# Fitting a Minibinder to a Bacillaceae 3D Domain Protein

A tyrosine on a surface loop is the landmark of this site on the 3D domain-containing protein from Bacillaceae, the target of an 87-residue minibinder. All structures and binding outcomes described here were predicted, not measured.

Target sequence: MAKAKEEEKAREIAKAKEEEKAREIAKAKEEERAKEVSKNNIESAKRELTVVATAYTADPSENGTYGGRVLTAMGHDLTANPNMRIIAVDPKVIPLGSKVWVEGYGEAIAGDTGSAIKGNRIDVLMGSKSKAMNWGRQTVKVKIL

Starting binder: EEFSPFERQLKFSIMIQYVRFLEERGDARAGEYRRYIARFFEESEPNEDYFEKFRRFVRESPENYREFRDEYRDYYSDDIFDFFEER

Computed backbone of the complex, before any changes:
């Protein structure tokens, strides 16, 4: 009786460990695939430009709201996703919806606009005012993917 | 006949940008239009009926929409702008 119960418990532990290992392998494969896709996109970029980049946050004090939510020009919910990789652009320079790579920031979607964001100027979304202040104002490369 | 997910996102984007445009001009109706957009956000997903009903707001001030379209003409293709001017 005690032996059979110990063996069943050991099987359950082994099954749980195998399921955890499978999840870890699946996560690692997904991460590796995502990195490879990103690298291929950057290497095949059709257009590169140099911009002045500042940063902003999803704080309602910096943005208008829609029912208490901060939305990008394309309707992304920044209140729910304050760390989303979004930039504000001049759509005459970088079309809305474009996938881009921003030096020092990473891959992002050109999903927002701002009245001060014209020409070779962008604003990168940061998850906090502290991160936005640390970004500061800098000249960076942008690749349109 | 059905718009792609990206085209639907661009329709929503025009609605947001038009409200922003009106707010910058101090237009008294911008608040009403903003609240209408907030209802889209609270539902599961904007649909063609909500976009079609936004045409009412465009018809209320067609000169404002034409000015908006002229200023933003490089932001969107003509067919997305045209959608909101149709009956």
């Amino acid at each position: 009786m005690a032996k059979a119960k110990e063996e069943e418990k050991a099987r359950e532990i082994a099954k749980a460990k195998e399921e955890e290992k499978a999840r870890e392998i699946a996560k690692a494969k997904e991460e590796e695939r995502a990195k490879e896709v990103s690298k291929n996109n950057i290497e095949s970029a059709k257009r590169e430009l140099t911009v002045v980049a500042t940063a902003y946050t999803a704080d309602p004090s910096e943005n208008g709201t829609y029912g208490g939510r901060v939305l990008t020009a394309m309707g992304h919910d920044l209140t729910a996703n304050p760390n989303m990789r979004i930039i504000a652009v001049d759509p005459k320079v970088i079309p809305l919806g474009s996938k881009v790579w921003v030096e020092g920031y990473g891959e992002a979607i050109a999903g927002d606009t701002g009245s001060a964001i014209k020409g070779n100027r962008i604003d990168v979304l940061m998850g906090s005012k502290s991160k936005a202040m640390n970004w500061g104002r800098q000249t960076v490369k942008v690749k349109i993917l | 006949e059905e718009f792609s997910p990206f085209e639907r996102q661009l329709k929503f984007s025009i609605m947001i940008q038009y409200v922003r445009f009106l707010e910058e001009r101090g237009d008294a109706r911008a608040g009403e239009y903003r609240r209408y957009i907030a209802r889209f956000f609270e539902e599961s997903e904007p649909n063609e009926d909500y976009f079609e009903k936004f045409r009412r707001f465009v018809r209320e001030s067609p000169e404002n929409y034409r000015e908006f379209r002229d200023e933003y003409r490089d932001y969107y293709s003509d067919d997305i702008f045209d959608f909101f001017e149709e009956r």

The binder's helix 2 packed against that tyrosine, target Tyr66. Helix 1 lay along target Leu71 to His76 and reached Asp112 and Thr113, while a binder loop met target Pro91, Leu96 and Lys118. Each mutant was made from, and compared with, the best design so far, called the working design.

## 1. Y75L

For the Y75L mutant, predicted binding was far weaker. In the binder's loop, Tyr75 had packed on target Pro91 and hydrogen-bonded to Lys118. Leucine kept the packing but had no hydroxyl for the bond. Binder Phe6, Gln9 and Tyr76 also lost contacts, suggesting that the tyrosine steadied more than its immediate surroundings.

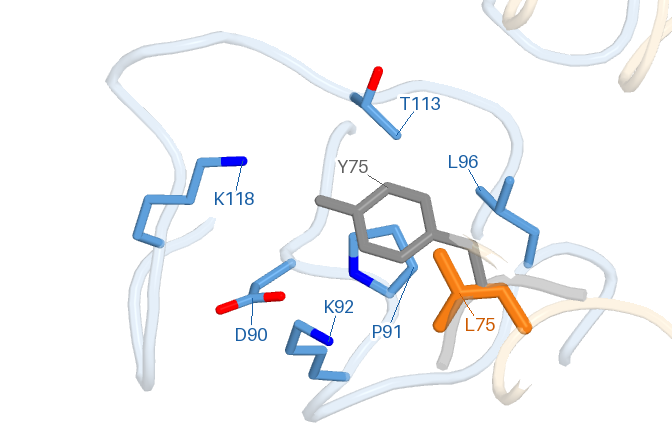
Y75L near target Pro91 and Lys118, with the old side chain gray, the new one orange and target residues blue. These views use one predicted model apiece and draw its polar contacts as dashes; the text follows the consensus of the predictions, so the two can differ.

## 2. I37L

The binder bearing I37L underperformed the working design in prediction. Both side chains packed on target Tyr66 from helix 2, so the contacts did not explain the loss. Isoleucine's branching may simply have fitted better.

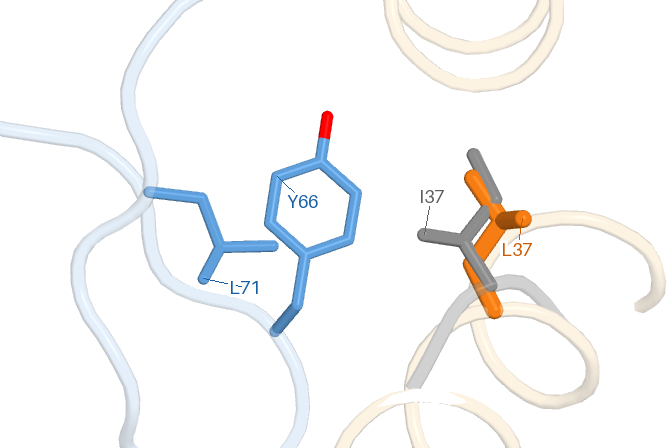
I37L with target Tyr66 and Leu71.

## 3. A38N

The predicted effect of A38N was strongly unfavorable. Ala38, on binder helix 2, had rested against target Tyr66, and the mutant could not be placed reliably on the target. A larger, polar amide probably did not fit where a methyl group had met the ring.

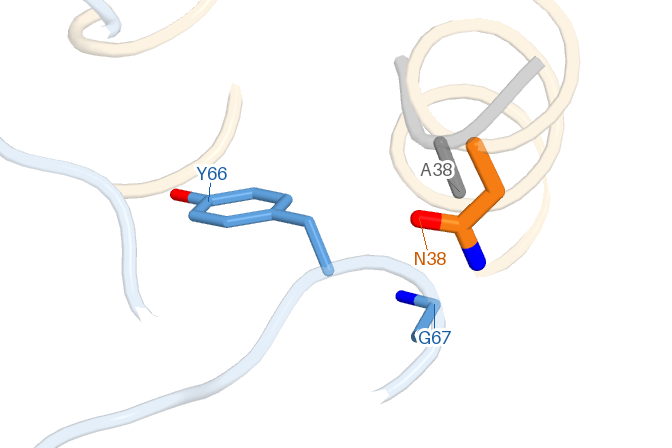
A38N with target Tyr66 and Gly67.

## 4. Q9F

Bearing Q9F, the binder was expected to bind far less strongly. On helix 1, Gln9 had packed on target Met74 and hydrogen-bonded to its backbone and to His76. No dependable binding arrangement emerged with phenylalanine, plausibly because its ring added bulk and could form neither bond.

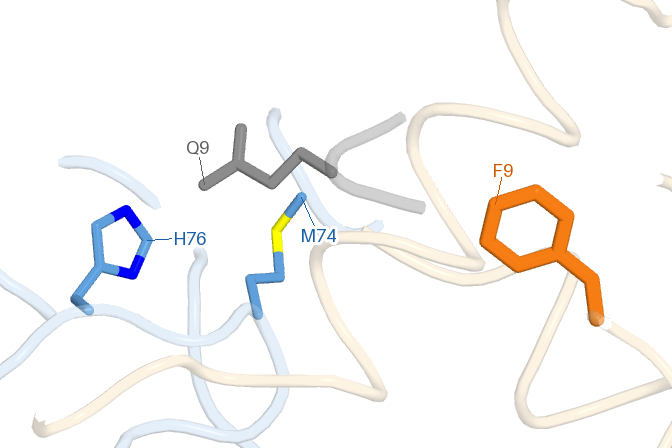
Q9F, laid onto the earlier design's pose, with target Met74 and His76.

## 5. Y75W

Introducing Y75W lowered predicted binding. The binder's tryptophan spread across target Pro91, Leu96 and Thr113 but, like leucine, made no bond to Lys118. Binder Gln9 also lost its hold on target Met74, and Arg20 its packing on Ala73. Broader packing apparently could not substitute for tyrosine's shape and hydroxyl.

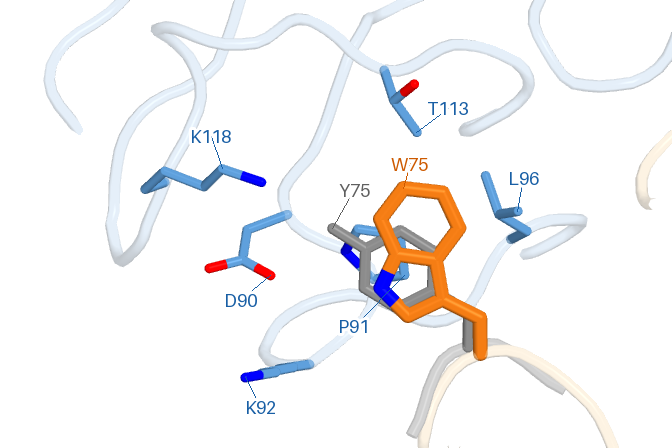
Y75W with target Pro91, Leu96, Thr113 and Lys118.

## 6. R20H and R34Y

With R20H and R34Y together, modelled binding dropped sharply. Binder Arg20, on helix 1, had formed a salt bridge with target Asp112, packed on Ala73, and hydrogen-bonded to Thr113 and the Leu71 backbone. Binder Arg34, on helix 2, had bonded to the target's Thr65 backbone and packed on Tyr66. The mutant's position was too uncertain to assign contacts. Histidine lacks arginine's reach and dependable charge, but neither replacement could be blamed separately.

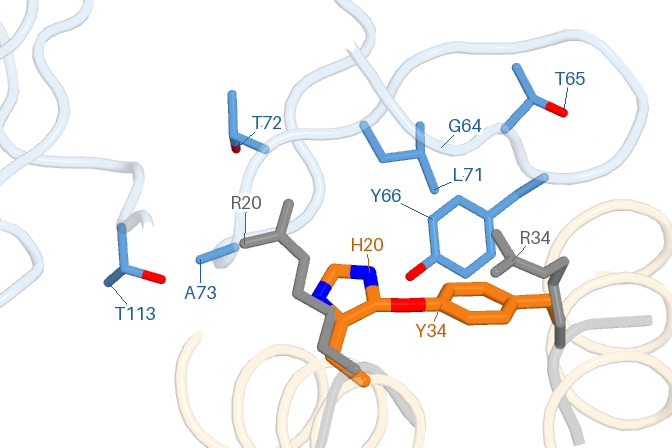
R20H and R34Y, laid onto the earlier design's pose, with target Thr65, Tyr66, Leu71, Ala73 and Thr113.

## 7. F6Y

For the F6Y mutant, predicted binding was essentially unchanged. On binder helix 1, packing against target Met74 and Gly97 gave way to a hydrogen bond with the Leu96 backbone. Binder Asp74 gained contact with target Lys92, while binder Gln9 lost its bond to the Met74 backbone. Gains and losses seemed to cancel, and Phe6 was retained.

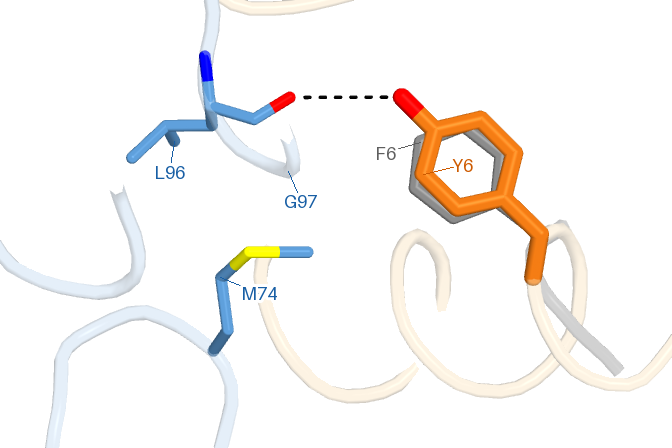
F6Y with target Met74, Leu96 and Gly97.

## 8. Q17T

The binder bearing Q17T was predicted to fall short of the working design. Gln17 had reached from helix 1 to hydrogen-bond with target Thr113. Threonine, though polar, made no lasting contact and was probably too short. Binder Phe6 and Tyr76 also slipped from target Gly97 and Leu96, respectively.

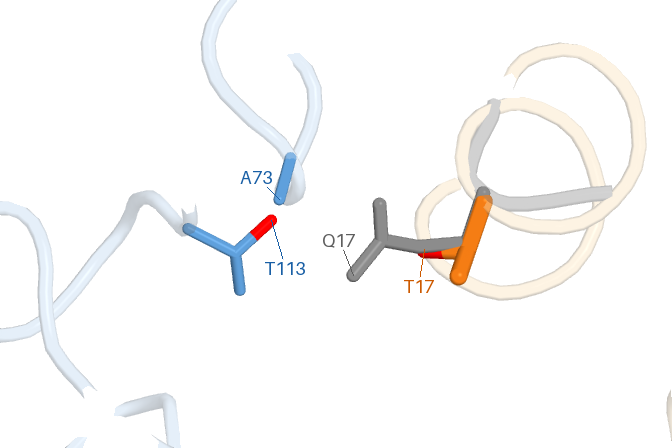
Q17T with target Ala73 and Thr113.

## 9. D74G

The computed effect of D74G was favorable, and this mutant became the working design. Asp74, in the binder's loop, had only grazed target Pro91 and Lys92, and glycine merely brushed Pro91. However, neighboring binder Tyr75 now packed on Lys92. Glycine's backbone freedom may have let the tyrosine settle more closely.

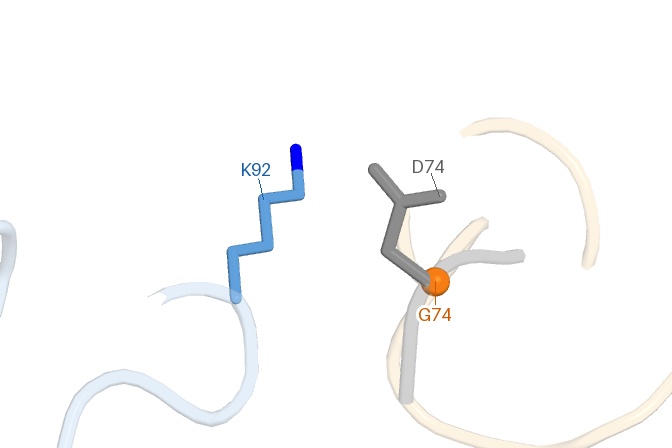
D74G with target Lys92.

## 10. E24A and A38G

Bearing E24A and A38G, the binder was expected to bind less strongly. On helix 1, position 24 lost a faint contact with target Ser115. On helix 2, Gly38 only skimmed target Tyr66 and Gly67, whereas alanine had packed on the ring. Binder Phe41 gained target Asp77, but Gln9 lost its Met74 backbone bond. Glycine removes a methyl group and tends to destabilize helices, making it a plausible, though unisolated, cause.

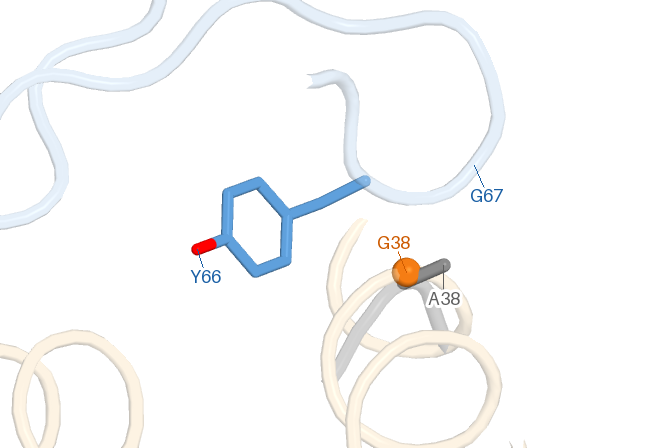
A38G with target Tyr66 and Gly67.

## 11. S13A

Introducing S13A greatly lowered predicted binding. Ser13, on binder helix 1, had hydrogen-bonded to the target's Ala73 backbone. Alanine preserved the packing on target Met74 but lost that bond, and contact with target Gly75 passed from binder Phe12 to Phe41. The small hydroxyl appeared to hold the helix in register.

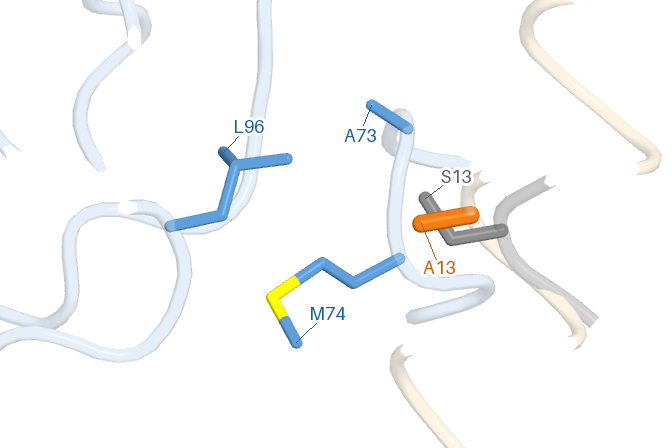
S13A with target Ala73, Met74 and Leu96.

## 12. R34L

With R34L, modelled binding fell steeply. Leucine still packed on target Tyr66 from helix 2, but gave up arginine's packing on Thr65 and its bond to that residue's backbone. No new contact compensated, so leaving this part of the target loop without a partner may have been the cost.

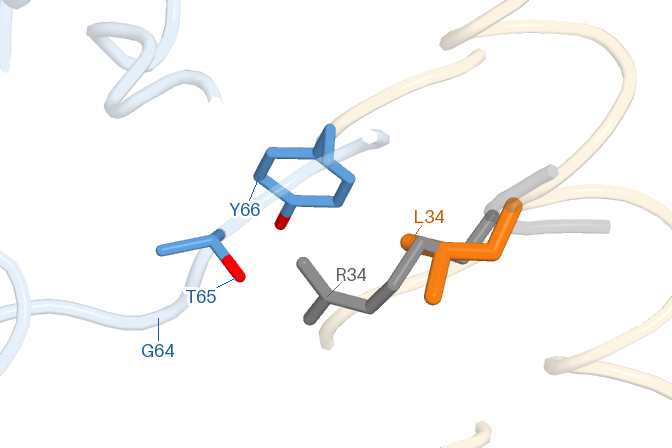
R34L with target Gly64, Thr65 and Tyr66.

## 13. Y75L with Gly74 present

For Y75L, now made beside binder Gly74, predicted binding was again far weaker. Leucine kept target Pro91 but lost the Lys92 packing and the Lys118 bond, and binder Tyr76 left target Leu96. A new bond from binder Arg20 to the target's Thr113 backbone evidently did not make up the difference.

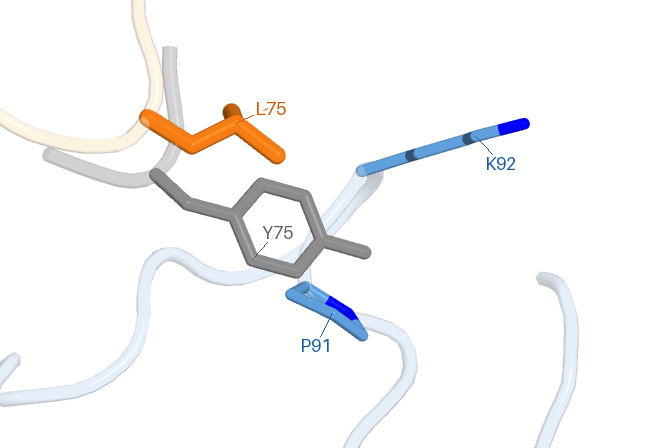
Y75L, with the old binder laid onto the new pose, near target Pro91 and Lys92.

## 14. E23R

The binder bearing E23R outperformed the working design in prediction and took its place. Glu23, on helix 1, had made no persistent contact, while arginine lightly touched target Gly64 and Thr65. Its length and positive charge may have suited the loop's backbone carbonyls, although such faint contacts explained the gain only weakly.

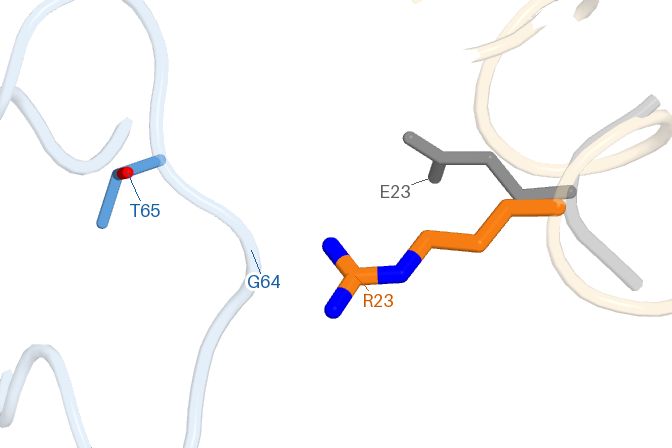
E23R with target Gly64 and Thr65.

## 15. R34A and F41V

The predicted effect of R34A with F41V was favorable, and both entered the working design. On binder helix 2, Ala34 kept target Tyr66 but released Thr65, and Val41 kept Leu71 but released Arg69. Binder Arg23 took over the bond to the Thr65 backbone, Val19 came to pack on Tyr66, and Arg20 gained a bond to Thr113. Binder Gln9 lost its bond to target His76.

Smaller side chains may have allowed helix 1 to approach the target loop. Arg23, absent from the R34L mutant, could also explain why losing Arg34 was now tolerated. Neither replacement was tested alone, so the credit belonged to the pair.

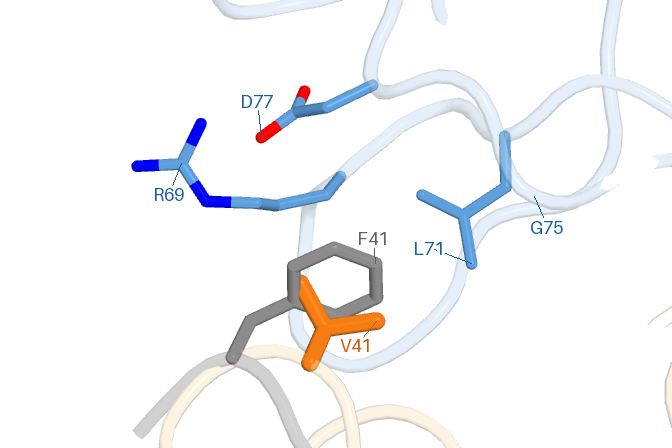
F41V with target Arg69, Leu71, Gly75 and Asp77.

## 16. S13N

Bearing S13N, the binder was expected to bind far less strongly. Asparagine packed on target Met74 but, like alanine, missed the Ala73 backbone bond. Binder Ile16 lost target Leu71, while Arg23 gained Gly64. Polarity alone seemed insufficient, since the longer side chain did not reproduce serine's geometry.

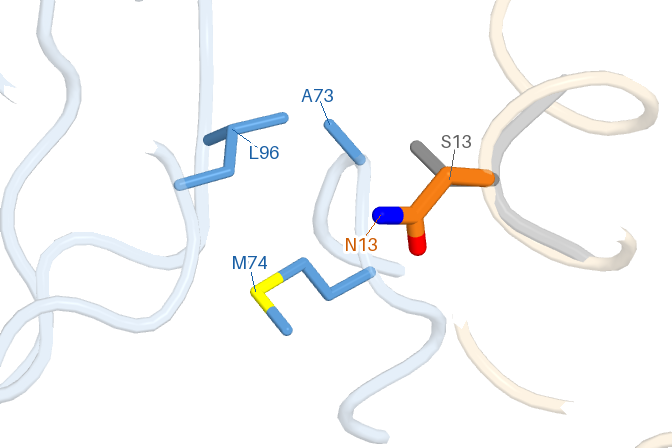
S13N, with the old binder laid onto the new pose, near target Ala73, Met74 and Leu96.

## 17. S13A and E42D

Introducing S13A with E42D lowered predicted binding. Binder Ala13 again kept target Met74 and lost the Ala73 backbone bond. On helix 2, Asp42 formed a salt bridge with target Arg69, where glutamate had made no stable contact. The loss was milder than for S13A alone, but the working design had changed, so the bridge could not be credited.

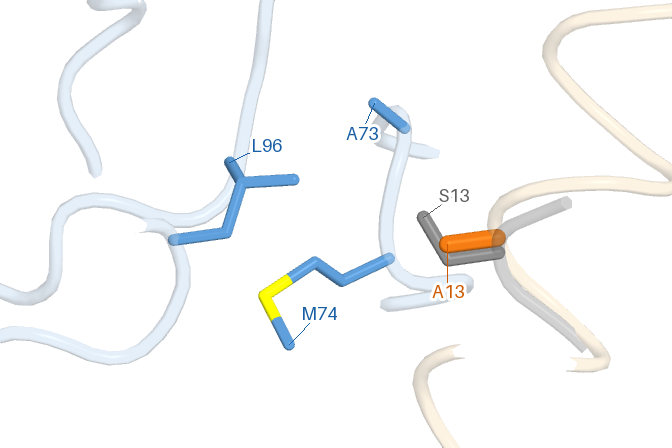
S13A with target Ala73, Met74 and Leu96.

## The resulting design

The best design was mutant 15, carrying E23R, R34A, F41V and D74G. Its interface was modelled with confidence, and its predicted binding was far better than that of the starting binder.

Final binder: EEFSPFERQLKFSIMIQYVRFLRERGDARAGEYARYIARFVEESEPNEDYFEKFRRFVRESPENYREFRDEYRGYYSDDIFDFFEER

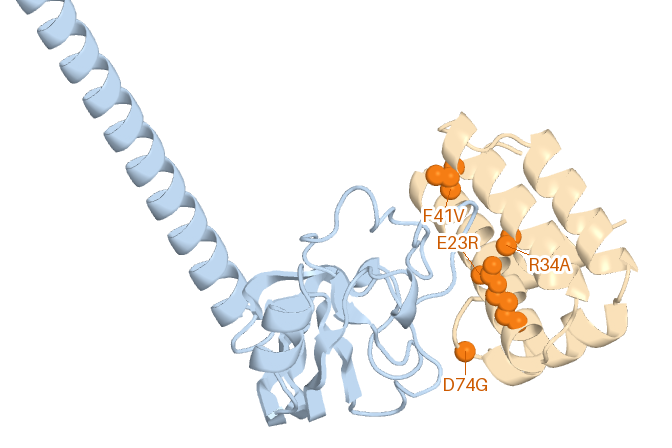
The final complex, with the target pale blue, the binder pale orange and the side chains that differ from the start as orange spheres.

## What the target wants

The predictions favored precisely placed polar groups on binder helix 1: Gln9 for the target's Met74 backbone, Ser13 for the Ala73 backbone, and Gln17 for Thr113. Arg20 bridged to target Asp112 throughout the accepted designs, though it was never replaced alone. Arg23 ultimately supplied the partner for the target's Thr65 backbone.

Around target Tyr66 and Leu71, the models favored compact nonpolar packing from binder Ile16, Val19, Ile37 and Ala38, with Ala34 and Val41 accepted as a pair. In the binder's loop, they favored Gly74 beside Tyr75, whose ring and hydroxyl served target Pro91, Lys92 and Lys118. Binder position 6 accepted phenylalanine or tyrosine.

The predictions argued against replacing binder Ser13 or Tyr75, shortening Gln17, putting a bulky ring at position 9, or placing asparagine at 38. Even isoleucine to leucine at 37 carried a predicted cost, as did giving up the bond to target Thr65 with no other residue to supply it.